The target is a chemosensory protein.

Target sequence: MQTRYALVLCCVVAACVAQTQRPPVSDSALEDALQDKRFIQRQLKCALGEAPCDPIGKRLKTLAPLVLRGACPQCTPQETKQIQRTLSYVQRNFPQQWAKIVRQYAG

Starting antibody Fv, with its heavy (HC) and light (LC) chains each numbered sequentially: VH: QVQLVQSGAEVKKPGASVKVSCKASGYNFLNSDIEWVRQAPRQGLEWMGEIITASGLTRLNQKFKDRVTMTRDTSTSTVYMELSSLRSEDTAVYYCARDDFDDDEEYWGQGTLVTVSS VL: DIVMTQTPLSLSVTPGQPASISCRSSQSVVALSGSSDLYWYLHKPGQPPQLLIYEASKRASGVPDRFSGSGSGTDFTLKISRVEAEDVGVYYCMQSRYLPYTFGGGTKVEIK

Folding the sequences together gives this model.
């Protein structure tokens, strides 16, 4: 169970950096992972330097500049849609943290 | 000194509505979400929902979806919870709580007793 | 809705003795990180609830180290190594993995 959600986020992020050997992520699996508000909060705090990072957070922090600039040359159309869904979700549900993330990583 | 100060106790008749306020101070109101939790007499705690203060977007317990409305006024740093079509089982103490994105610290209002009696 | 089942319903404890409270969820509350979205609260009469434990095992700010949480997935335990008079109240577990957030039924702790 634990590794499935890690694979979801890692697969999306890995498409921007690494190679194509990743399982596809269903839209329902993405929605289930996004529903965990406390988990998303912890990842955002890690990215902002406000809390320690777990292994998922360290990887997301490394890849955030690329993802926020829309840099995903290896993404399928589905993966691109899922990245946009994730960014839109964070912008809507964590607007103050989103503004800080954009300022820190996209500038 | 984060504070959440709630409005005073209310007595209502079945079928009426109640609107409880929760005024925040001591922090940037837009940086935290506000949750509502209630406790009926001799019962446990029950989560009612939450509001994102920056946007006004809410996530509500479906048990109350058609009867509960949560709003905020950013100019007064105040959140409101309105519960309509009151029943006797809605008699409870209603709490607001600050969701700070930091799980190691939470702040709660003092509670508001709402009594529904015929 | 996730059902949170606490045992026992009440405890009567001699001061200075340990206490242990169990919480079981009807489904796993493991977050993507591998930690559990499981909280423990103390609700004293006349006061709002107080957060004690988050992520199943992490103490909230200002909570004494006599409180400890453990467990993962569906089975969780709160331990008080030496119960003091100020620890009297009703203890609740809560999960935040799935909406709606749900509390256990509570465990009343009192001094003998």

All structures and binding outcomes here were predicted by computer rather than measured.

## Variant 1

With HC D102Q and LC S35D, predicted binding dropped sharply. HC Asp102 had formed a salt bridge with target Lys45, while LC Ser35 only grazed target Arg42. The variant could not be placed reliably, so its contacts were unknown. Losing the bridge may have hurt, but either mutation could have been responsible.

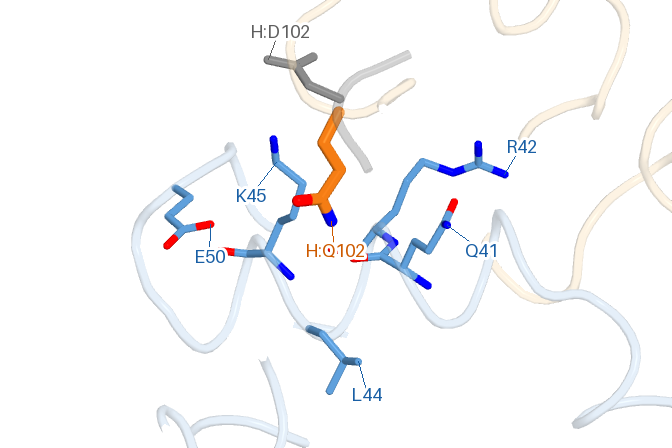
HC D102Q overlaid on the earlier pose near target Lys45 and Glu50, with the old side chain gray, the new one orange and target residues blue. Dashes in these pictures mark polar contacts in a single prediction; a bond that most other predictions lack is treated as absent in the text.

## Variant 2

For LC A31Y and LC E55Y, the computed change in binding was a large decrease. LC Ala31 had rested against target Phe39, and LC Glu55 had paired with target Arg42. No dependable pose emerged. Crowding at LC position 31 and loss of the charge pair were both plausible causes.

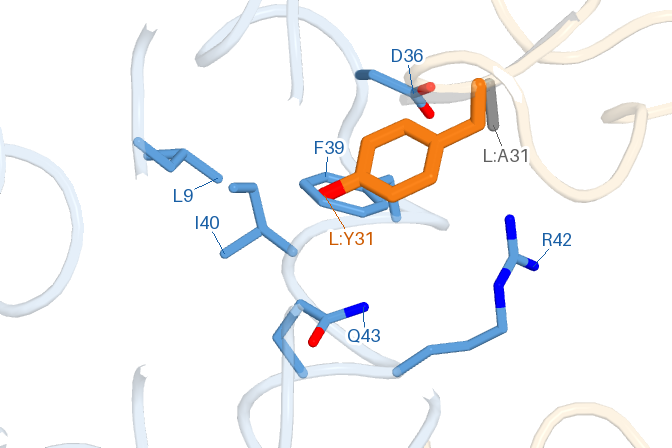
LC A31Y overlaid on the earlier pose near target Asp36, Phe39 and Arg42.

## Variant 3

Modelling HC I52F suggested much better binding, and it became the running best. In CDR-H2, HC Ile52 had touched target Asn93 and Pro95, whereas the phenylalanine lay against target Lys37, Asn93 and Phe94. The broad ring probably fitted this surface better.

HC Asn31 also gained a hydrogen bond to target Gln96, and HC Glu35 a salt bridge to target Lys37, although HC Glu50 and HC Arg59 stopped packing against that lysine.

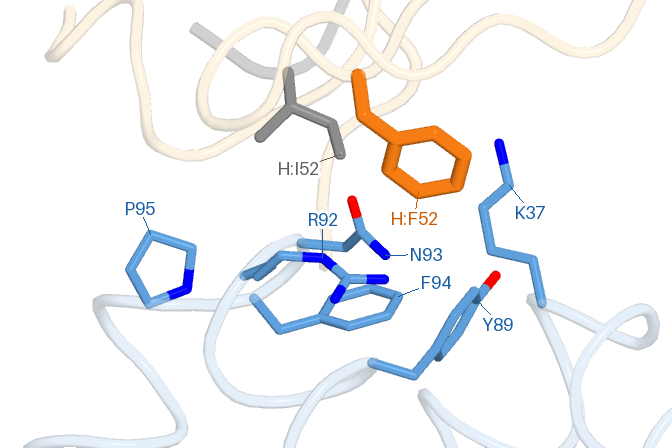
HC I52F beside target Lys37, Asn93, Phe94 and Pro95.

## Variant 4

Once LC E55N and LC R97Y were made, the predicted interaction was severely undermined. LC Glu55 had bridged to target Arg42, and LC Arg97 to target Asp36. Their neutral replacements hardly reached those partners. This suggested that at least one charge pair mattered, without showing which.

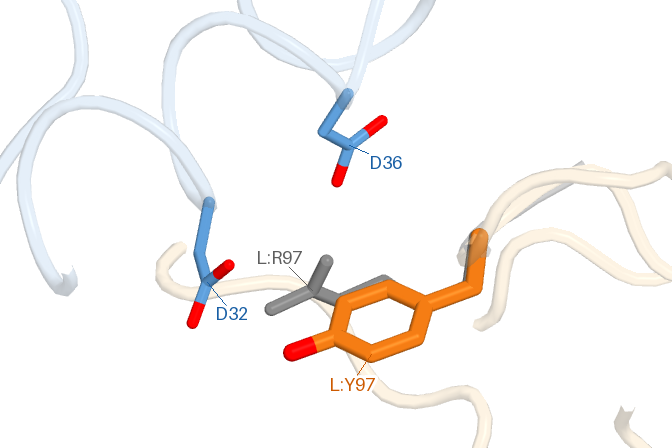
LC R97Y beside target Asp32 and Asp36.

## Variant 5

Under HC R59S and HC F101P, expected affinity moved steeply downward. HC Arg59 had hydrogen-bonded to the backbone of target Gln35. HC Phe101 had nestled among target Gln41, Leu44, Lys45, Phe94 and Gln97, with a backbone hydrogen bond to that lysine. The variant had no trustworthy pose. Proline may have distorted CDR-H3 by restricting its backbone, though removing the arginine could also have contributed.

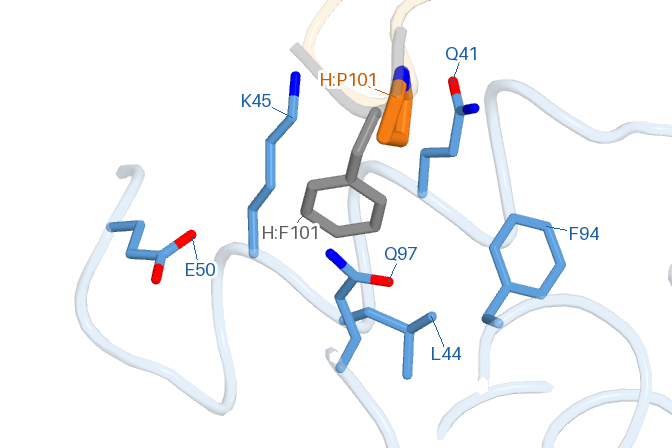
HC F101P overlaid on the earlier pose near target Gln41, Leu44, Lys45 and Phe94.

## Variant 6

The prediction for LC L32R and LC S33D placed them above the running best, and both were kept. LC Arg32 retained the leucine's contacts with target Ala33 and Phe39, adding a salt bridge to target Asp32 and a hydrogen bond to the backbone of target Ala29.

LC Asp33 replaced the serine's hydrogen bond to target Arg42 with a salt bridge, and LC Ser35 gained a hydrogen bond to the same arginine. Both new charges in CDR-L1 met opposite ones, so either might have helped.

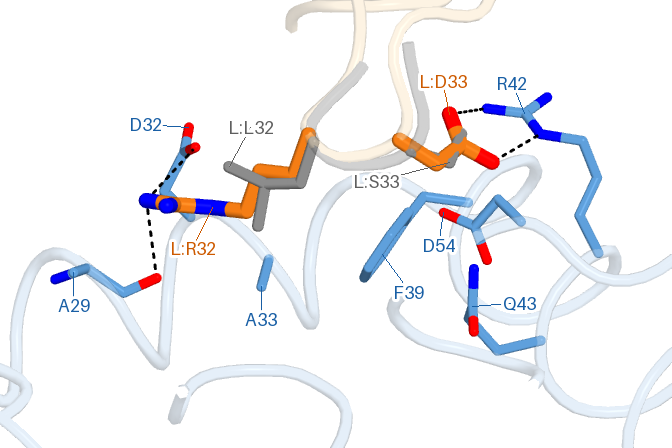
LC L32R and LC S33D beside target Ala29, Asp32, Phe39 and Arg42.

## Variant 7

Given LC S35V and LC S96A, predicted binding rose, and both joined the running best. LC Val35 gave up the hydrogen bond to target Arg42 but stayed against it. LC Ala96 settled onto target Arg38, which the serine had only brushed, and LC Asp37 also gained contact there. Small nonpolar groups may suit the hydrocarbon stems of these arginines, although neither mutation was tested alone.

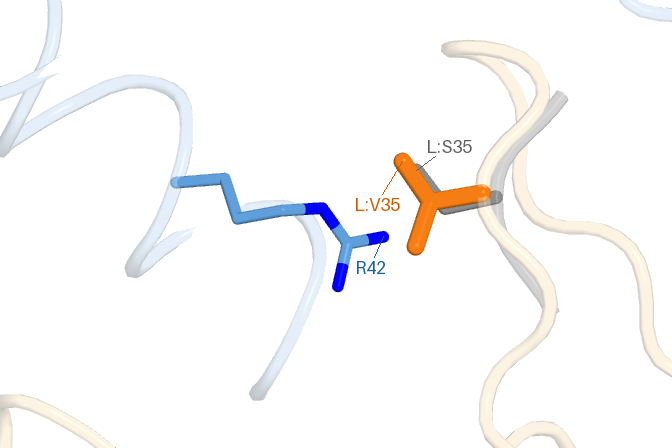
LC S35V beside target Arg42.

## Variant 8

For HC F101E, the computed change in binding was negligible, and the running best stood. The ring's extensive packing gave way to a hydrogen bond with target Gln96, and HC positions 101 and 102 lost their backbone hydrogen bonds to target Lys45. The contacts did not explain this tolerance, but losing the ring alone now seemed an unlikely explanation for variant 5.

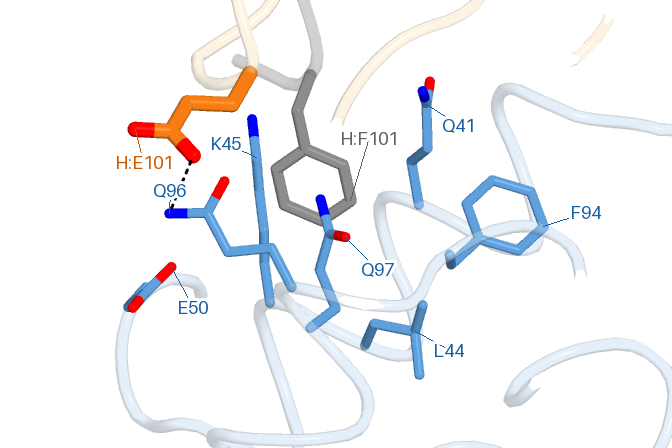
HC F101E beside target Leu44, Lys45, Phe94 and Gln96.

## Variant 9

Modelling LC A31V suggested much poorer binding. LC Ala31 had only skimmed target Asp36, Phe39 and Arg42. Valine pressed against the first two, while HC Asp102 lost its backbone hydrogen bond to target Lys45. Extra bulk may have nudged the binder out of position, which would also fit the tyrosine in variant 2.

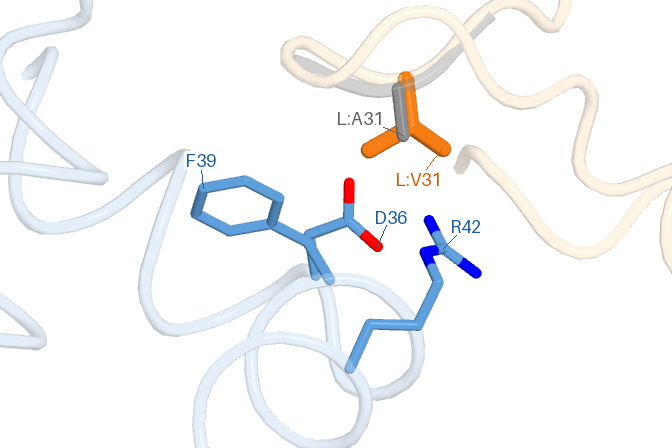
LC A31V beside target Asp36, Phe39 and Arg42.

## Variant 10

Once LC R32L and LC V35I were made, the predicted interaction stayed about as strong, and neither was kept. LC Leu32 lost the bridge to target Asp32 but still contacted target Ala33 and Phe39. LC Ile35 leaned on target Arg42 as valine had. The bridge therefore looked dispensable, unless the isoleucine compensated for it.

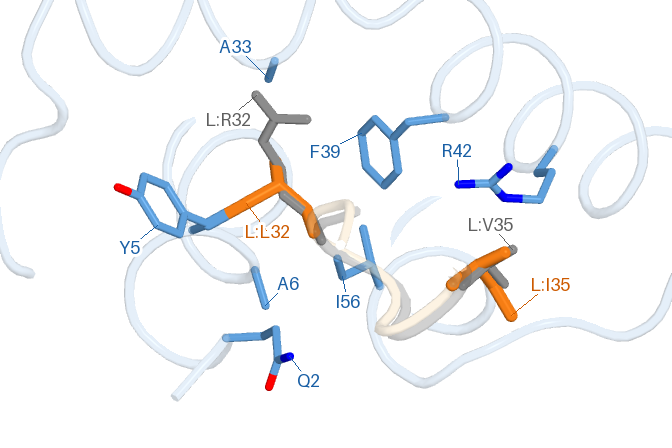
LC R32L and LC V35I beside target Ala33, Phe39 and Arg42.

## Variant 11

Under HC D103S and LC Y101W, expected affinity hardly moved, leaving the running best unchanged. HC Ser103 lacked the aspartate's bridges to target Arg38 and Lys45, and HC Glu35 also lost its bridge to that arginine. LC Trp101 lay against target Lys37 and Arg38, which the tyrosine had scarcely reached. The larger ring may have offset the losses, or those bridges may have contributed little.

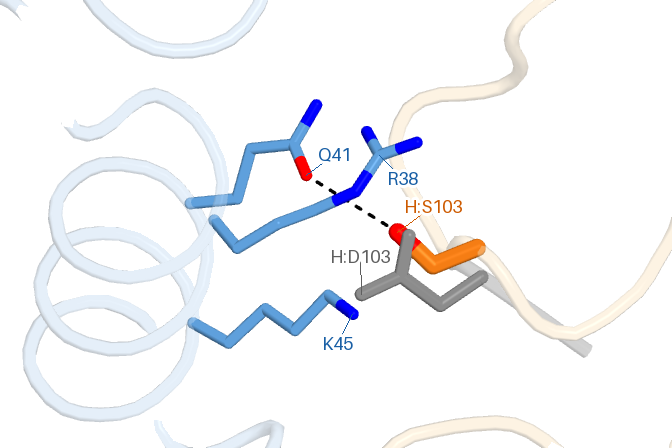
HC D103S beside target Arg38, Gln41 and Lys45.

## Variant 12

The prediction for HC L57G and LC V30P placed them below the running best. HC Leu57 had lightly touched target Tyr89 and Asn93, whereas glycine made no lasting contact. LC position 30 made none before or after.

Elsewhere, HC Glu35 lost its bridge to target Lys37, and HC Asp102 and HC Asp103 lost bonds to target Lys45, although LC Arg32 gained a backbone hydrogen bond to target Asp36. Glycine loosens a backbone and proline constrains it, so altered loop shape was a plausible cause.

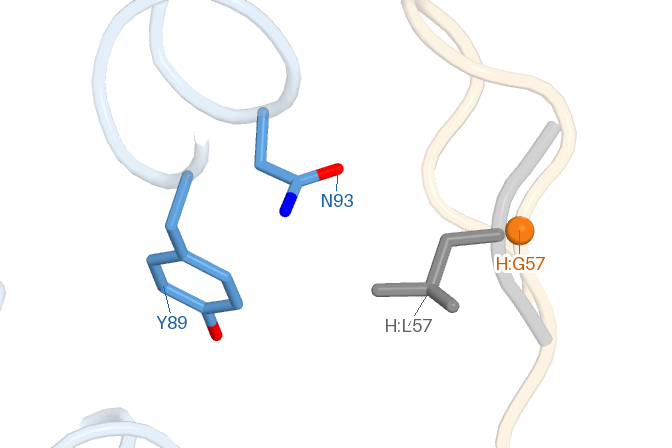
HC L57G beside target Tyr89 and Asn93.

## Variant 13

With HC D103E and LC A96L, predicted binding stayed level, and neither was adopted. HC Glu103 kept the bridges to target Arg38 and Lys45 and added packing against the arginine, which LC Leu96 touched as alanine had. HC Glu35 lost its bridge to target Lys37, and LC Tyr39 its packing against target Arg38. Longer side chains of similar chemistry apparently fitted without a net benefit.

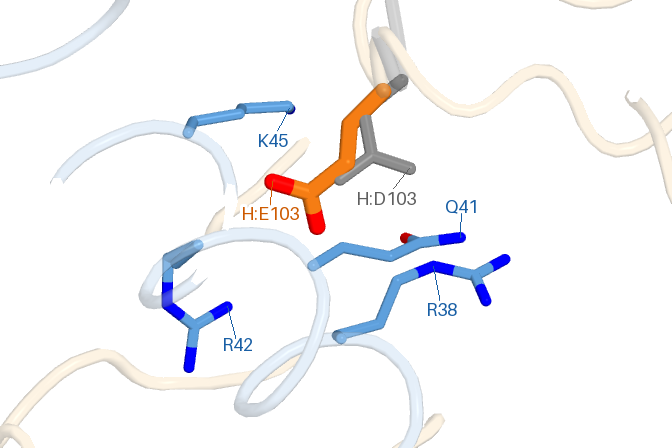
HC D103E beside target Arg38 and Lys45.

## Variant 14

For LC D37E, computed binding showed essentially no change, so the aspartate stayed. Both acids bridged to target Arg42, touched target Arg38 and sat near the like charge of target Asp36. Glutamate added packing against target Arg42 and a hydrogen bond to the backbone of target Phe39. Lost contacts from HC Asp102 to target Lys45 and from LC Tyr39 to target Arg38 may have cancelled the gains.

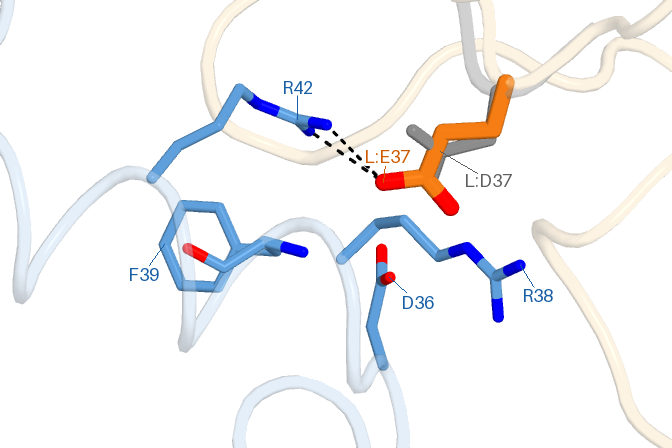
LC D37E beside target Asp36, Arg38, Phe39 and Arg42.

## Variant 15

Modelling HC F52D suggested far poorer binding. The ring's packing against target Lys37, Asn93 and Phe94 disappeared, leaving HC Asp52 in faint contact with target Asn93 and Pro95. The HC Asn31 and HC Glu35 contacts gained in variant 3 went too. Despite the nearby lysine, this site appeared to prefer a large nonpolar surface to a short acid.

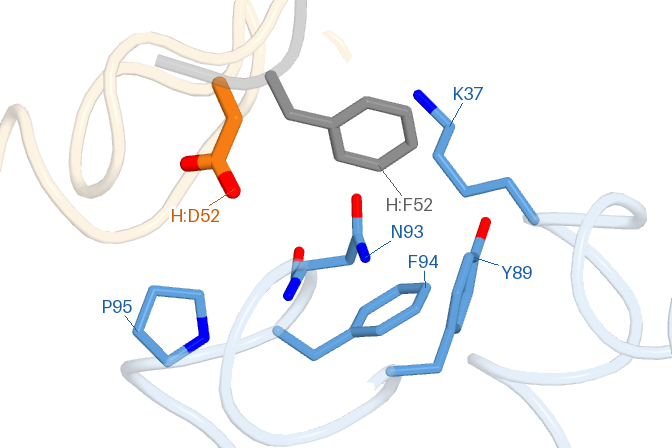
HC F52D beside target Lys37, Asn93, Phe94 and Pro95.

## What the predictions favor

The best design overall was variant 7, carrying HC I52F and LC L32R, S33D, S35V and S96A. It was predicted to bind far better than the start, with a confidently modelled interface.

Final sequence: VH: QVQLVQSGAEVKKPGASVKVSCKASGYNFLNSDIEWVRQAPRQGLEWMGEIFTASGLTRLNQKFKDRVTMTRDTSTSTVYMELSSLRSEDTAVYYCARDDFDDDEEYWGQGTLVTVSS VL: DIVMTQTPLSLSVTPGQPASISCRSSQSVVARDGVSDLYWYLHKPGQPPQLLIYEASKRASGVPDRFSGSGSGTDFTLKISRVEAEDVGVYYCMQARYLPYTFGGGTKVEIK

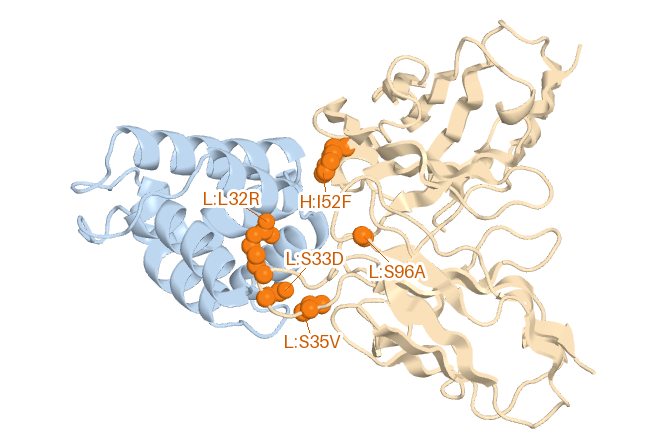
The final complex, with the target pale blue, the binder pale orange and side chains that differ from the start as orange spheres.

The predictions favor acids facing the target's basic helix. HC Asp33, Glu35, Glu50 and Asp99 surrounded target Lys37 and Arg38, while LC Asp33, Asp37 and Glu55 met target Arg42. LC Arg97 supplied a positive charge for target Asp32 and Asp36. Several of these acids were never varied, so their importance was inferred from contacts alone.

The clearest individual preferences were an aromatic ring at HC position 52 and a small side chain at LC position 31. Nonpolar residues at LC positions 35 and 96 were favored as a pair. HC position 101 tolerated glutamate despite the ring's many contacts, and HC position 103 and LC position 32 tolerated changes made alongside other mutations.

The predictions argue against a short acid at HC position 52 and added bulk at LC position 31. Less certainly, because the mutations came in pairs, they also discourage neutralizing LC Glu55, LC Arg97 or HC Asp102, and introducing proline or glycine at the loop positions tried.